# Substitutions in a minibinder against a peroxiredoxin

This site on thioredoxin-dependent peroxiredoxin poses a problem of mixed chemistry: exposed hydrophobic side chains lie among positively charged lysines and arginines, many on loops and strands. A binder has to cover the oily groups while leaving the charged ones with water or a suitable partner.

Every structure here is predicted, and every verdict on binding is computed from those structures rather than measured.

Target sequence: MNTLQVGDKVPDFSSKDQDGNPVKLSDYKGKKLIIFFYPRANTPGCTAEACNLRDNYKELQANGYHILGVSEDGEKKQANFKNKYDFPFPLLADEDHTVINAFGVWGPKKFMGKEYDGLHRTTFLIDGDGTVARVISKVKTKDHAAQILEEA

Starting binder sequence: SHKRRNQVLEAFKKTIEEMEKLYGKDKKFMAAMREFLADFMEQNKDKIESVTPEDVIKMFDEYFKGFNEPDMIQKKKDLREVLLKHWLEIMN

Folding the sequences together gives this model.
């Protein structure tokens, strides 16, 4: 698993949001960006994480952040997830793993001593020039906005 | 308590074992199942004493309602039944 590190340039990507609208990294040029990767829509942890970001959205915006969520779920699942919880940010439907692989967050996971492949819950803070400013690999799902705003 | 947590883990272990016999060659399905069980435990670790079979099934149904591919319909139905079966067996 070849996860992007602080100081890396994010590879250019083109993706689509929950409604099939194109989303590109270049849309965020000059803007700070939070990209949070979650394993699957509607699991308890993914819901807690995205809801925490929603509930603190005004503060995150006041600090200059735009937000993208990413999982391998398709457009319909992402749209249902966004609409059910009223998330104010786009959810990318990364079924082909274009964005997931660009950030290197897919790999082996363990549960009860058994391995399986999956998305590792990870959040990246990206500067306006497309450089990774921070990588959060131990996400506090119920306190994620505070974790992001905690300056290193 | 440790006893309640261990009972839940044992129910999950038996569920995984049975689903491996049925669908072990479907790596995507098996990964999705493990992801749900792992996430469930992580999010409920501080309140595991109060988890009911109804709680587990409600969260299961929410997670799997988006799995509508034809080849997933029977697999998620079987998983639901197997999970509830092993939960009830261990709690009784």
């Amino acid at each position: 698993m070849n996860t992007l590190q602080v100081g890396d340039k994010v590879p250019d990507f083109s993706s689509k949001d929950q409604d099939g609208n194109p989303v590109k990294l270049s849309d965020y040029k000059g803007k700070k960006l939070i990209i949070f990767f979650y394993p699957r829509a509607n699991t308890p942890g993914c819901t807690a994480e995205a809801c925490n970001l929603r509930d603190n959205y005004k503060e995150l915006q006041a600090n200059g952040y735009h937000i993208l969520g990413v999982s391998e779920d398709g457009e319909k699942k992402q749209a249902n997830f966004k609409n059910k919880y009223d998330f104010p940010f786009p959810l990318l439907a990364d079924e082909d793993h274009t964005v997931i692989n660009a950030f290197g967050v897919w790999g082996p996971k363990k549960f009860m001593g058994k391995e399986y492949d999956g998305l590792h819950r990870t959040t990246f803070l990206i500067d306006g020039d497309g450089t990774v400013a921070r990588v959060i690999s131990k996400v506090k799902t119920k306190d994620h906005a505070a974790q992001i705003l905690e300056e290193a | 308590s440790h006893k309640r947590r261990n009972q839940v883990l044992e129910a999950f272990k038996k569920t995984i074992e049975e689903m491996e016999k049925l669908y072990g060659k479907d790596k995507k399905f098996m990964a999705a199942m493990r992801e749900f069980l792992a996430d469930f435990m992580e999010q409920n670790k501080d309140k595991i004493e109060s988890v009911t079979p109804e709680d587990v099934i409600k969260m299961f149904d929410e997670y799997f309602k988006g799995f509508n591919e034809p080849d997933m319909i029977q697999k998620k139905k079987d998983l639901r039944e197997v999970l509830l079966k092993h939960w009830l067996e261990i709690m009784n």

The binder is a helical miniprotein of 92 residues. Its first helix faces target Phe111, Met112 and Lys114, its second spans the site from Tyr116 to Gly45, and its third lies near target Arg40 and Pro44. Each round modifies the best design so far and is compared with it.

## Round 1: p.Glu20Arg + p.Glu35Arg + p.Lys65Ile + p.Phe67Tyr

Binder Glu20 in helix 1 and Glu35 in helix 2 form salt bridges with target Lys114 and Lys109, respectively. In a binder loop, Lys65 sits near target Lys84, and Phe67 grazes target Lys77. What happens when both glutamates become arginine, with isoleucine at 65 and tyrosine at 67?

Predicted binding is weaker, and the starting design stays. The binder cannot be placed reliably. Turning positive charges toward lysines is a plausible cause, although no substitution is tested alone.

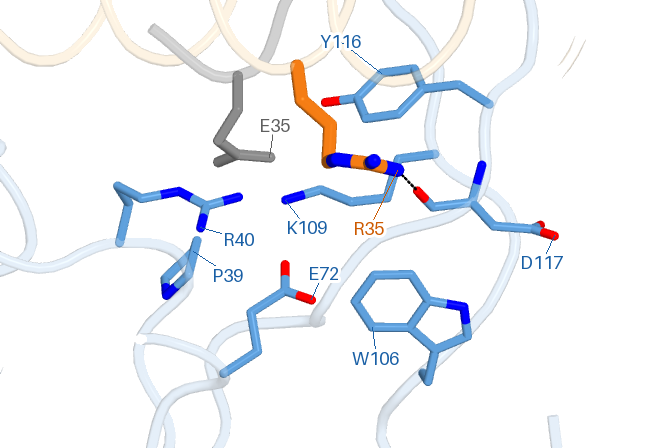
Binder p.Glu35Arg near target Arg40, Lys109 and Tyr116, with the old side chain gray, the new one orange and target residues blue. The close-ups each come from a single predicted structure, whose polar contacts are dashed; some don't hold up in repeat predictions, and the text doesn't count them.

## Round 2: p.Glu35Asp

Besides pairing with target Lys109, binder Glu35 touches target Pro39 and hydrogen-bonds to Tyr116. Does shortening this acid by one carbon matter?

Predicted binding is much stronger, and Asp35 is carried forward. It keeps the bonds to target Lys109 and Tyr116 and adds a salt bridge with Arg40. The shorter side chain probably holds its charge between the basic groups with less flexibility to lose. Elsewhere, binder Phe12 gains contact with target Phe111, while binder Asp39 gives up hydrogen bonds.

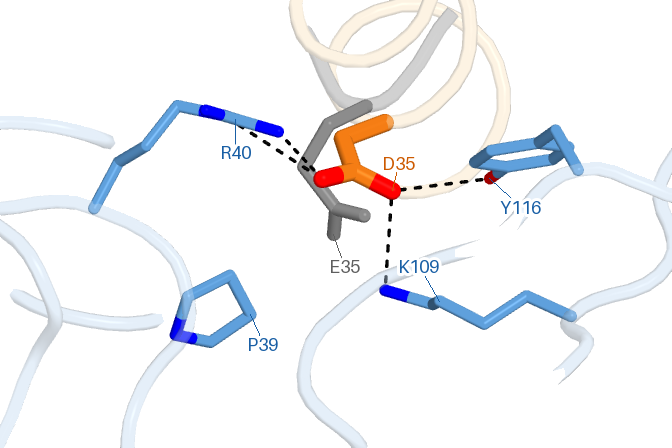
Binder p.Glu35Asp with target Pro39, Arg40, Lys109 and Tyr116.

## Round 3: p.Ala32Gln

Binder Ala32, in helix 2, rests against target Arg40. How does a longer, polar glutamine fare there?

The variant is expected to be a weaker binder, so alanine stays. Gln32 still touches Arg40, but binder Tyr63 loses contact with target Pro44, and binder Lys65 loses its hydrogen bond to target Tyr85. The amide may disturb the fit without earning a bond of its own.

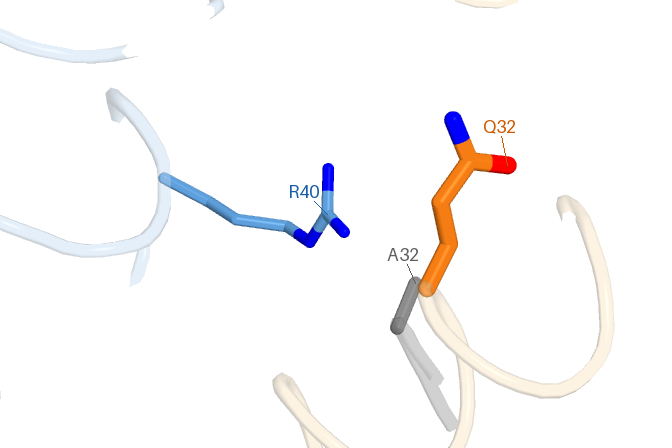
Binder p.Ala32Gln beside target Arg40.

## Round 4: p.Leu9Ile + p.Ile16Phe + p.Arg34Ser + p.Asp39Gln

In binder helix 1, Leu9 meets target Met112 and Ile16 meets target Phe111. In helix 2, Arg34 lies against target Tyr116, while Asp39 just reaches target Arg121. What follows from reshaping the hydrophobic pair and neutralizing the charged pair?

Predicted binding becomes much weaker, and the set is dropped. No dependable arrangement of the complex emerges. Crowding at 16 or lost surface at 34 could contribute, but the effects cannot be separated.

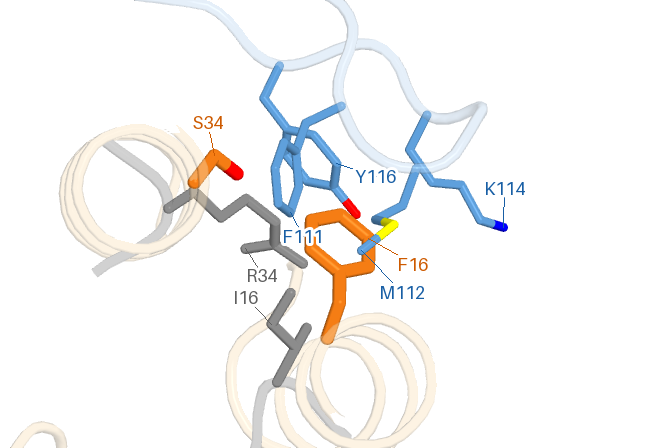
Binder p.Ile16Phe + p.Arg34Ser with target Phe111, Met112, Lys114 and Tyr116.

## Round 5: p.Ala32Glu

Binder Ala32 offers target Arg40 only a methyl group. What if it offers a negative charge?

The result is weaker predicted binding, and Ala32 remains. Glu32 does form a salt bridge with Arg40, and binder Asp39 gains polar contacts, although binder Lys65 loses its bond to target Tyr85. These contacts do not readily explain the result. Perhaps, with binder Asp35 already paired to Arg40, another acid cannot repay the cost of shedding water.

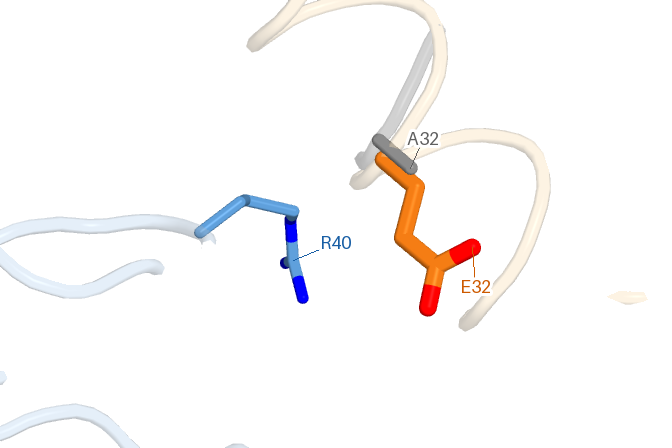
Binder p.Ala32Glu beside target Arg40.

## Round 6: p.Leu37Met

Binder Leu37, in helix 2, leans on the ring of target Phe111. Does unbranched, flexible methionine make a difference?

Predicted binding is about the same, and the best design so far keeps leucine. Met37 touches the same ring, suggesting that either hydrophobic side chain can do this job.

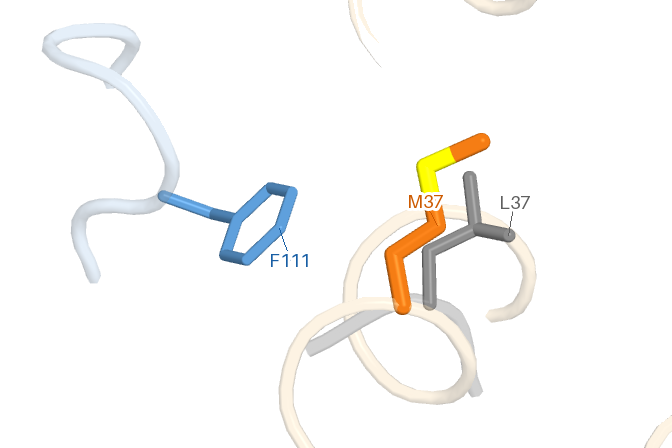
Binder p.Leu37Met beside target Phe111.

## Round 7: p.Ile16Trp

Binder Ile16 contacts target Phe111 from helix 1. What does a large aromatic side chain do in its place?

This design is expected to be a much weaker binder and is set aside. Trp16 lies against target Met112 and Lys114 instead of Phe111. The binder shifts, and its Leu9, Ala31 and Ala32 lose their respective contacts with target Met112, Tyr116 and Arg40. The indole seems too bulky for the space isoleucine fills.

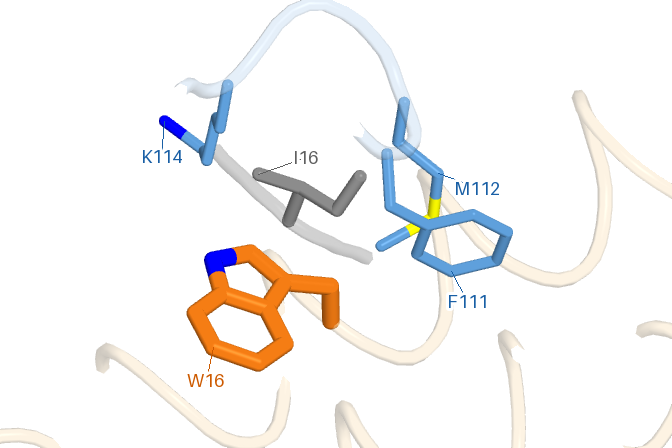
Binder p.Ile16Trp with target Phe111, Met112 and Lys114.

## Round 8: p.Ala38Pro

Binder Ala38 sits within helix 2, against target Phe111. How does proline, also compact and nonpolar, compare?

Predicted binding is much weaker, so alanine is retained. The binder's placement is too uncertain to read contacts from. Proline lacks the backbone hydrogen that a helix uses for bonding, so it probably distorts this central part of the interface.

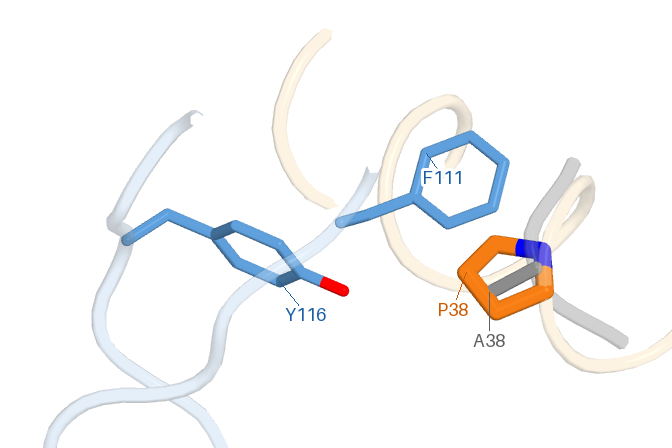
Binder p.Ala38Pro with target Phe111 and Tyr116.

## Round 9: p.Ala38Lys

Lysine suits helices but is long and charged. Can it replace binder Ala38 against target Phe111?

Much weaker binding is predicted, and the substitution is discarded. Lys38 still touches Phe111, while the bond from binder Lys65 to target Tyr85 disappears. Limited room is a likely problem, possibly compounded by bringing positive charge near target Lys109.

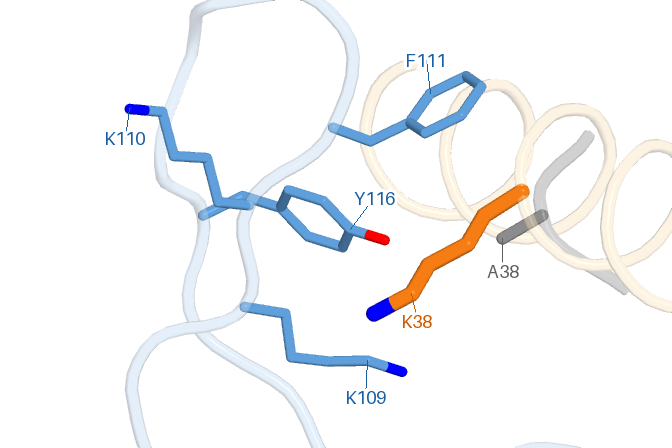
Binder p.Ala38Lys with target Lys109, Lys110, Phe111 and Tyr116.

## Round 10: p.Tyr63Asn

Binder Tyr63, in helix 3, hydrogen-bonds to target Arg40 and lies across Arg40, Thr43 and Pro44. What comes of exchanging its ring for a small amide?

The variant is expected to be a weaker binder, and Tyr63 stays. Asn63 only skims target Ala41, Asn42, Thr43 and Lys77, and the bond to Arg40 is gone. Asparagine apparently lacks the reach and breadth to cover this target loop.

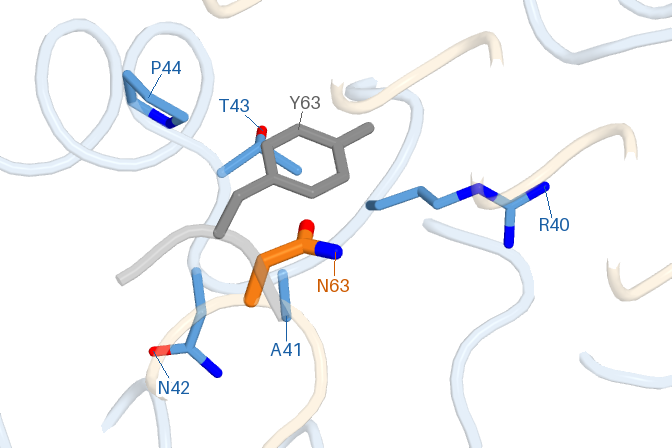
Binder p.Tyr63Asn with target residues Arg40 through Pro44.

## Round 11: p.Leu9Tyr + p.Phe12Tyr + p.Ala32Glu + p.Arg34Asp

In binder helix 1, Leu9 and Phe12 touch target Met112, and Phe12 also meets target Phe111. Binder Ala32 and Arg34 contact target Arg40 and Tyr116, respectively. What is the effect of two tyrosines and two acids?

Predicted binding is weaker, and none is kept. The binder docks differently: its Tyr9 has no stable partner, Tyr12 brushes target Thr43 and Pro44, and Glu32 grazes the region around target Phe111. Binder Asp34 meets target Pro44 and bonds to the Gly45 backbone. No single substitution can be blamed for the rearrangement.

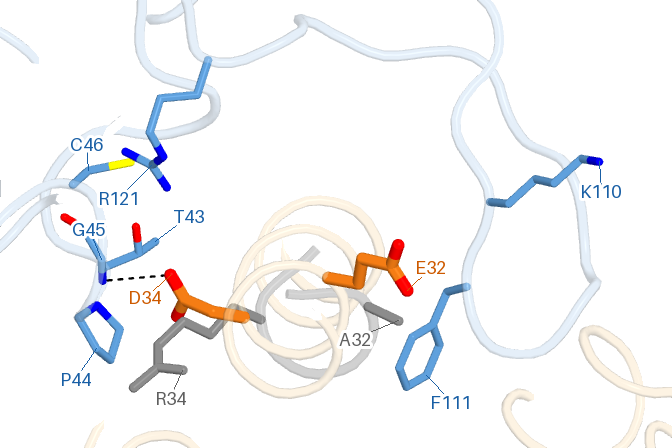
Binder p.Ala32Glu + p.Arg34Asp, with the old binder laid onto the new pose, near target Pro44, Gly45, Lys110 and Phe111.

## Round 12: p.Glu10Lys + p.Ala31Asn + p.Asp35Glu + p.Leu37Met

Binder Glu10, in helix 1, makes no lasting target contact. In helix 2, Ala31 touches target Tyr116, Asp35 bonds to target Arg40, Lys109 and Tyr116, and Leu37 meets target Phe111. How does the design respond when all four change?

It is expected to be a much weaker binder and is not adopted. Binder Lys10 still has no steady partner, and Asn31 and Met37 preserve the old contacts. Glu35 pairs with target Arg40 but loses the Lys109 salt bridge and Tyr116 hydrogen bond. Given round 2, lengthening this acid is the likeliest cause.

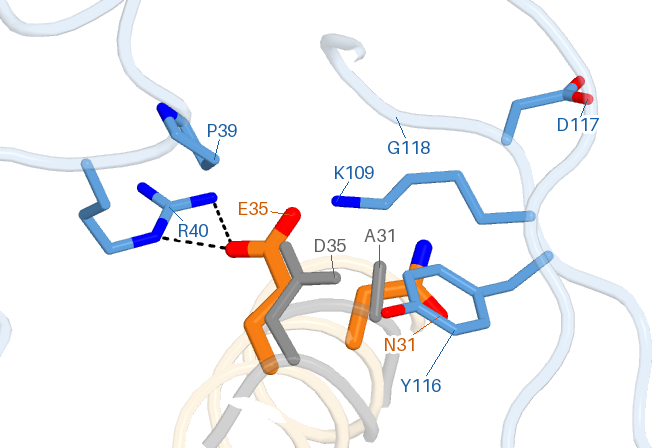
Binder p.Ala31Asn + p.Asp35Glu with target Arg40, Lys109 and Tyr116.

## Round 13: p.Ala38Val

Binder Ala38 presents a methyl group to target Phe111. What about valine, with a little more hydrophobic surface?

Predicted binding is much weaker, leaving alanine in place. Val38 maintains the contact, but binder Ala32 parts from target Arg40, and binder Glu69 loses its salt bridge with target Lys77. Together with proline and lysine, valine suggests that this position needs a very small, helix-friendly residue.

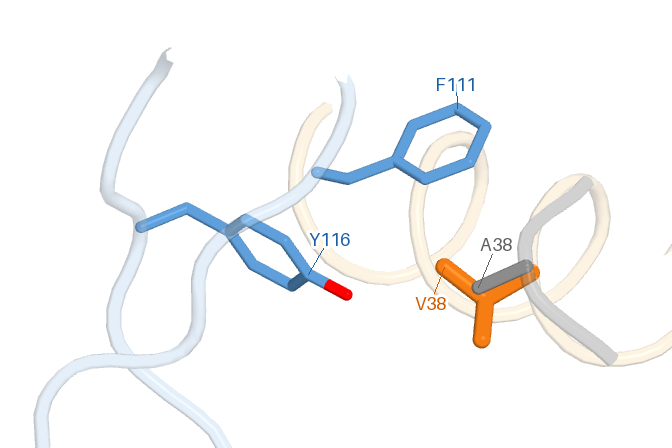
Binder p.Ala38Val with target Phe111 and Tyr116.

## Round 14: p.Phe12Tyr

Binder Phe12 nestles against target Phe111 and Met112. What does adding a hydroxyl group do?

It makes predicted binding weaker, so phenylalanine stays. Tyr12 retains Met112 but loses Phe111, and binder Tyr63, Lys65 and Glu69 also lose contacts. The hydroxyl's need for water or a bonding partner may draw the ring out of position.

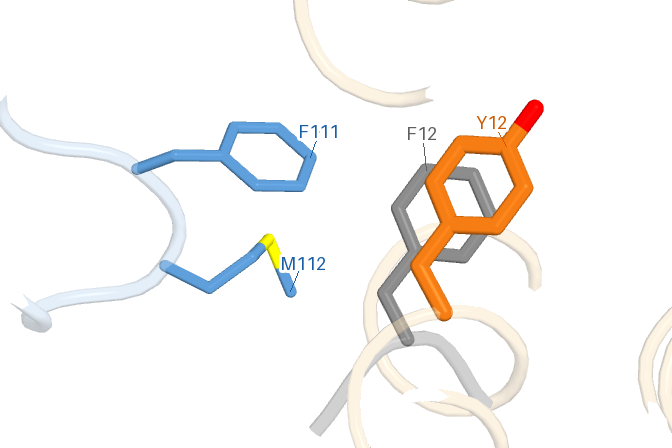
Binder p.Phe12Tyr with target Phe111 and Met112.

## Round 15: p.Ala32Leu

Binder Ala32 adjoins target Arg40. How does a larger side chain behave here when it is nonpolar?

Predicted binding is essentially unchanged, and the best design so far keeps Ala32. Leu32 touches Arg40, with no contacts gained or lost elsewhere. This suggests that polarity, more than size, counts against glutamine and glutamate here.

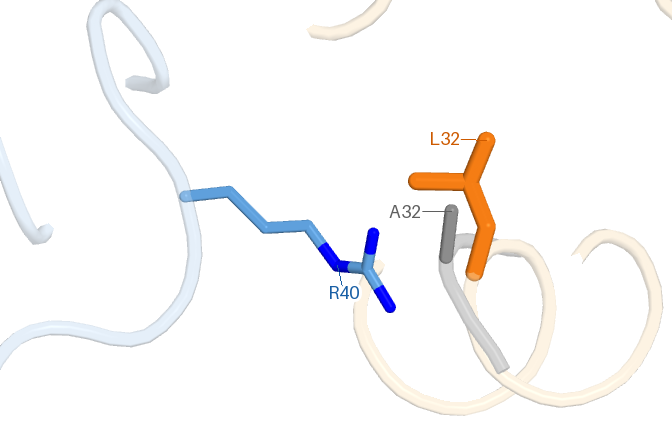
Binder p.Ala32Leu beside target Arg40.

## Round 16: p.Arg34Tyr

Binder Arg34, in helix 2, lies along target Tyr116. What happens when a neutral aromatic ring replaces its positive charge?

The design is expected to be a much stronger binder, and Tyr34 is carried forward. It contacts both target Tyr116 and Lys114, while binder Ile16 gains contact with Lys114 and binder Phe67 with target Arg40. The ring probably supplies a broad packing surface while removing a charge unwelcome near the lysine.

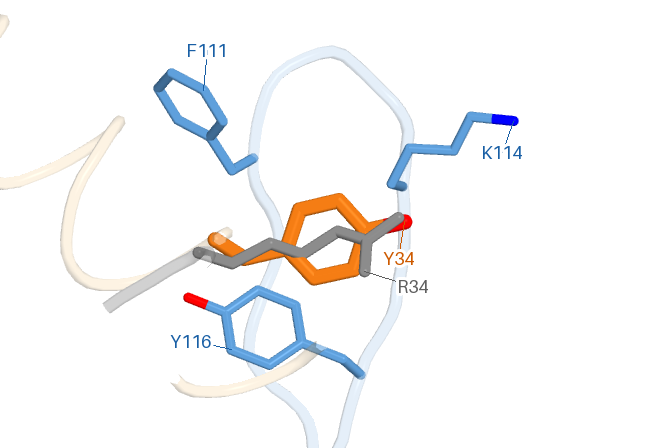
Binder p.Arg34Tyr with target Phe111, Lys114 and Tyr116.

## Round 17: p.Ala32Ile + p.Leu37Met + p.Met59Phe + p.Glu62Tyr

Binder Ala32 and Leu37 touch target Arg40 and Phe111, respectively. In binder helix 3, Met59 has no consistent partner, and Glu62 meets target Pro44. What results from two nonpolar exchanges in helix 2 and two new rings in helix 3?

Predicted binding is stronger, and all four substitutions are kept. Ile32 and Met37 retain the old partners. Phe59 and Tyr62 both settle against target Pro44, and Tyr62 hydrogen-bonds to target Tyr85. Aromatic rings pack well with proline, and Met37 alone makes little difference in round 6, so helix 3 is a plausible source of the gain, though nothing isolates it.

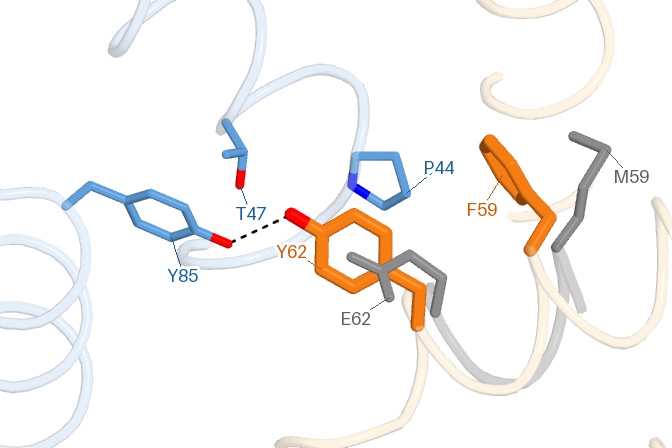
Binder p.Met59Phe + p.Glu62Tyr with target Pro44, Thr47 and Tyr85.

## Round 18: p.Leu9Tyr

Binder Leu9, in helix 1, touches target Met112. How does tyrosine fare here on its own?

Predicted binding stays about level, so leucine remains. Tyr9 also rests against Met112, suggesting that this position has room for a ring but gains little from it.

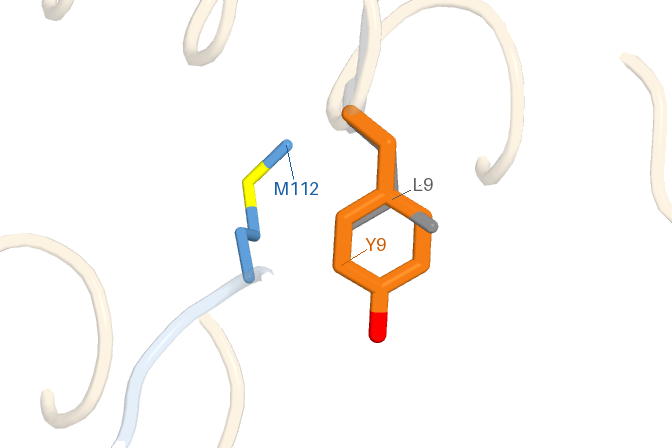
Binder p.Leu9Tyr beside target Met112.

## The resulting design

The best design overall comes from round 17 and is expected to be a much stronger binder than the start. It carries p.Ala32Ile + p.Arg34Tyr + p.Glu35Asp + p.Leu37Met + p.Met59Phe + p.Glu62Tyr, and its interface is predicted with confidence.

Final binder sequence: SHKRRNQVLEAFKKTIEEMEKLYGKDKKFMAIMYDFMADFMEQNKDKIESVTPEDVIKFFDYYFKGFNEPDMIQKKKDLREVLLKHWLEIMN

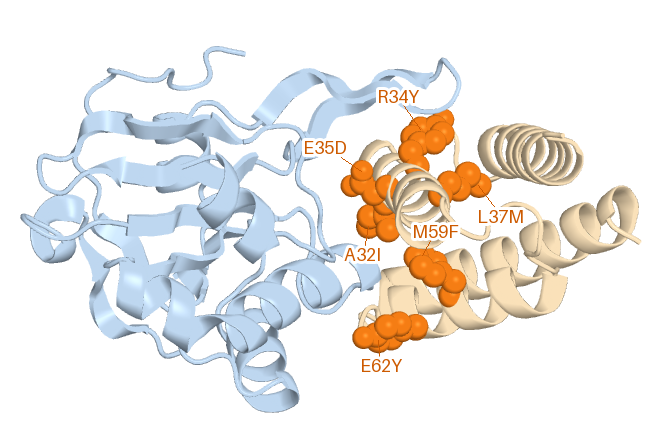
The whole final complex, with the target pale blue, the binder pale orange and side chains that differ from the start as orange spheres.

## What this target wants from a binder

The predictions most clearly favor two features of binder helix 2: a short acid at 35, linking target Arg40, Lys109 and Tyr116, and a tyrosine at 34, lying against target Lys114 and Tyr116.

Around target Phe111, they favor a closely fitted hydrophobic cluster of binder Phe12, Ile16, Ala38 and leucine or methionine at 37, joined by the untested Met41. Near target Pro44, they favor aromatic residues on helix 3, with direct support for Tyr63 and support only within a combined change for Phe59 and Tyr62. Binder position 9 accepts leucine or tyrosine, and position 32 accepts nonpolar side chains of different sizes.

The predictions argue against lengthening the acid at 35, replacing Ala38 with something larger or helix-breaking, and placing tryptophan at 16, tyrosine at 12, glutamine or glutamate at 32, or asparagine at 63. Positive charge facing the target's lysines also looks unfavorable, though a new salt bridge does not by itself ensure stronger predicted binding.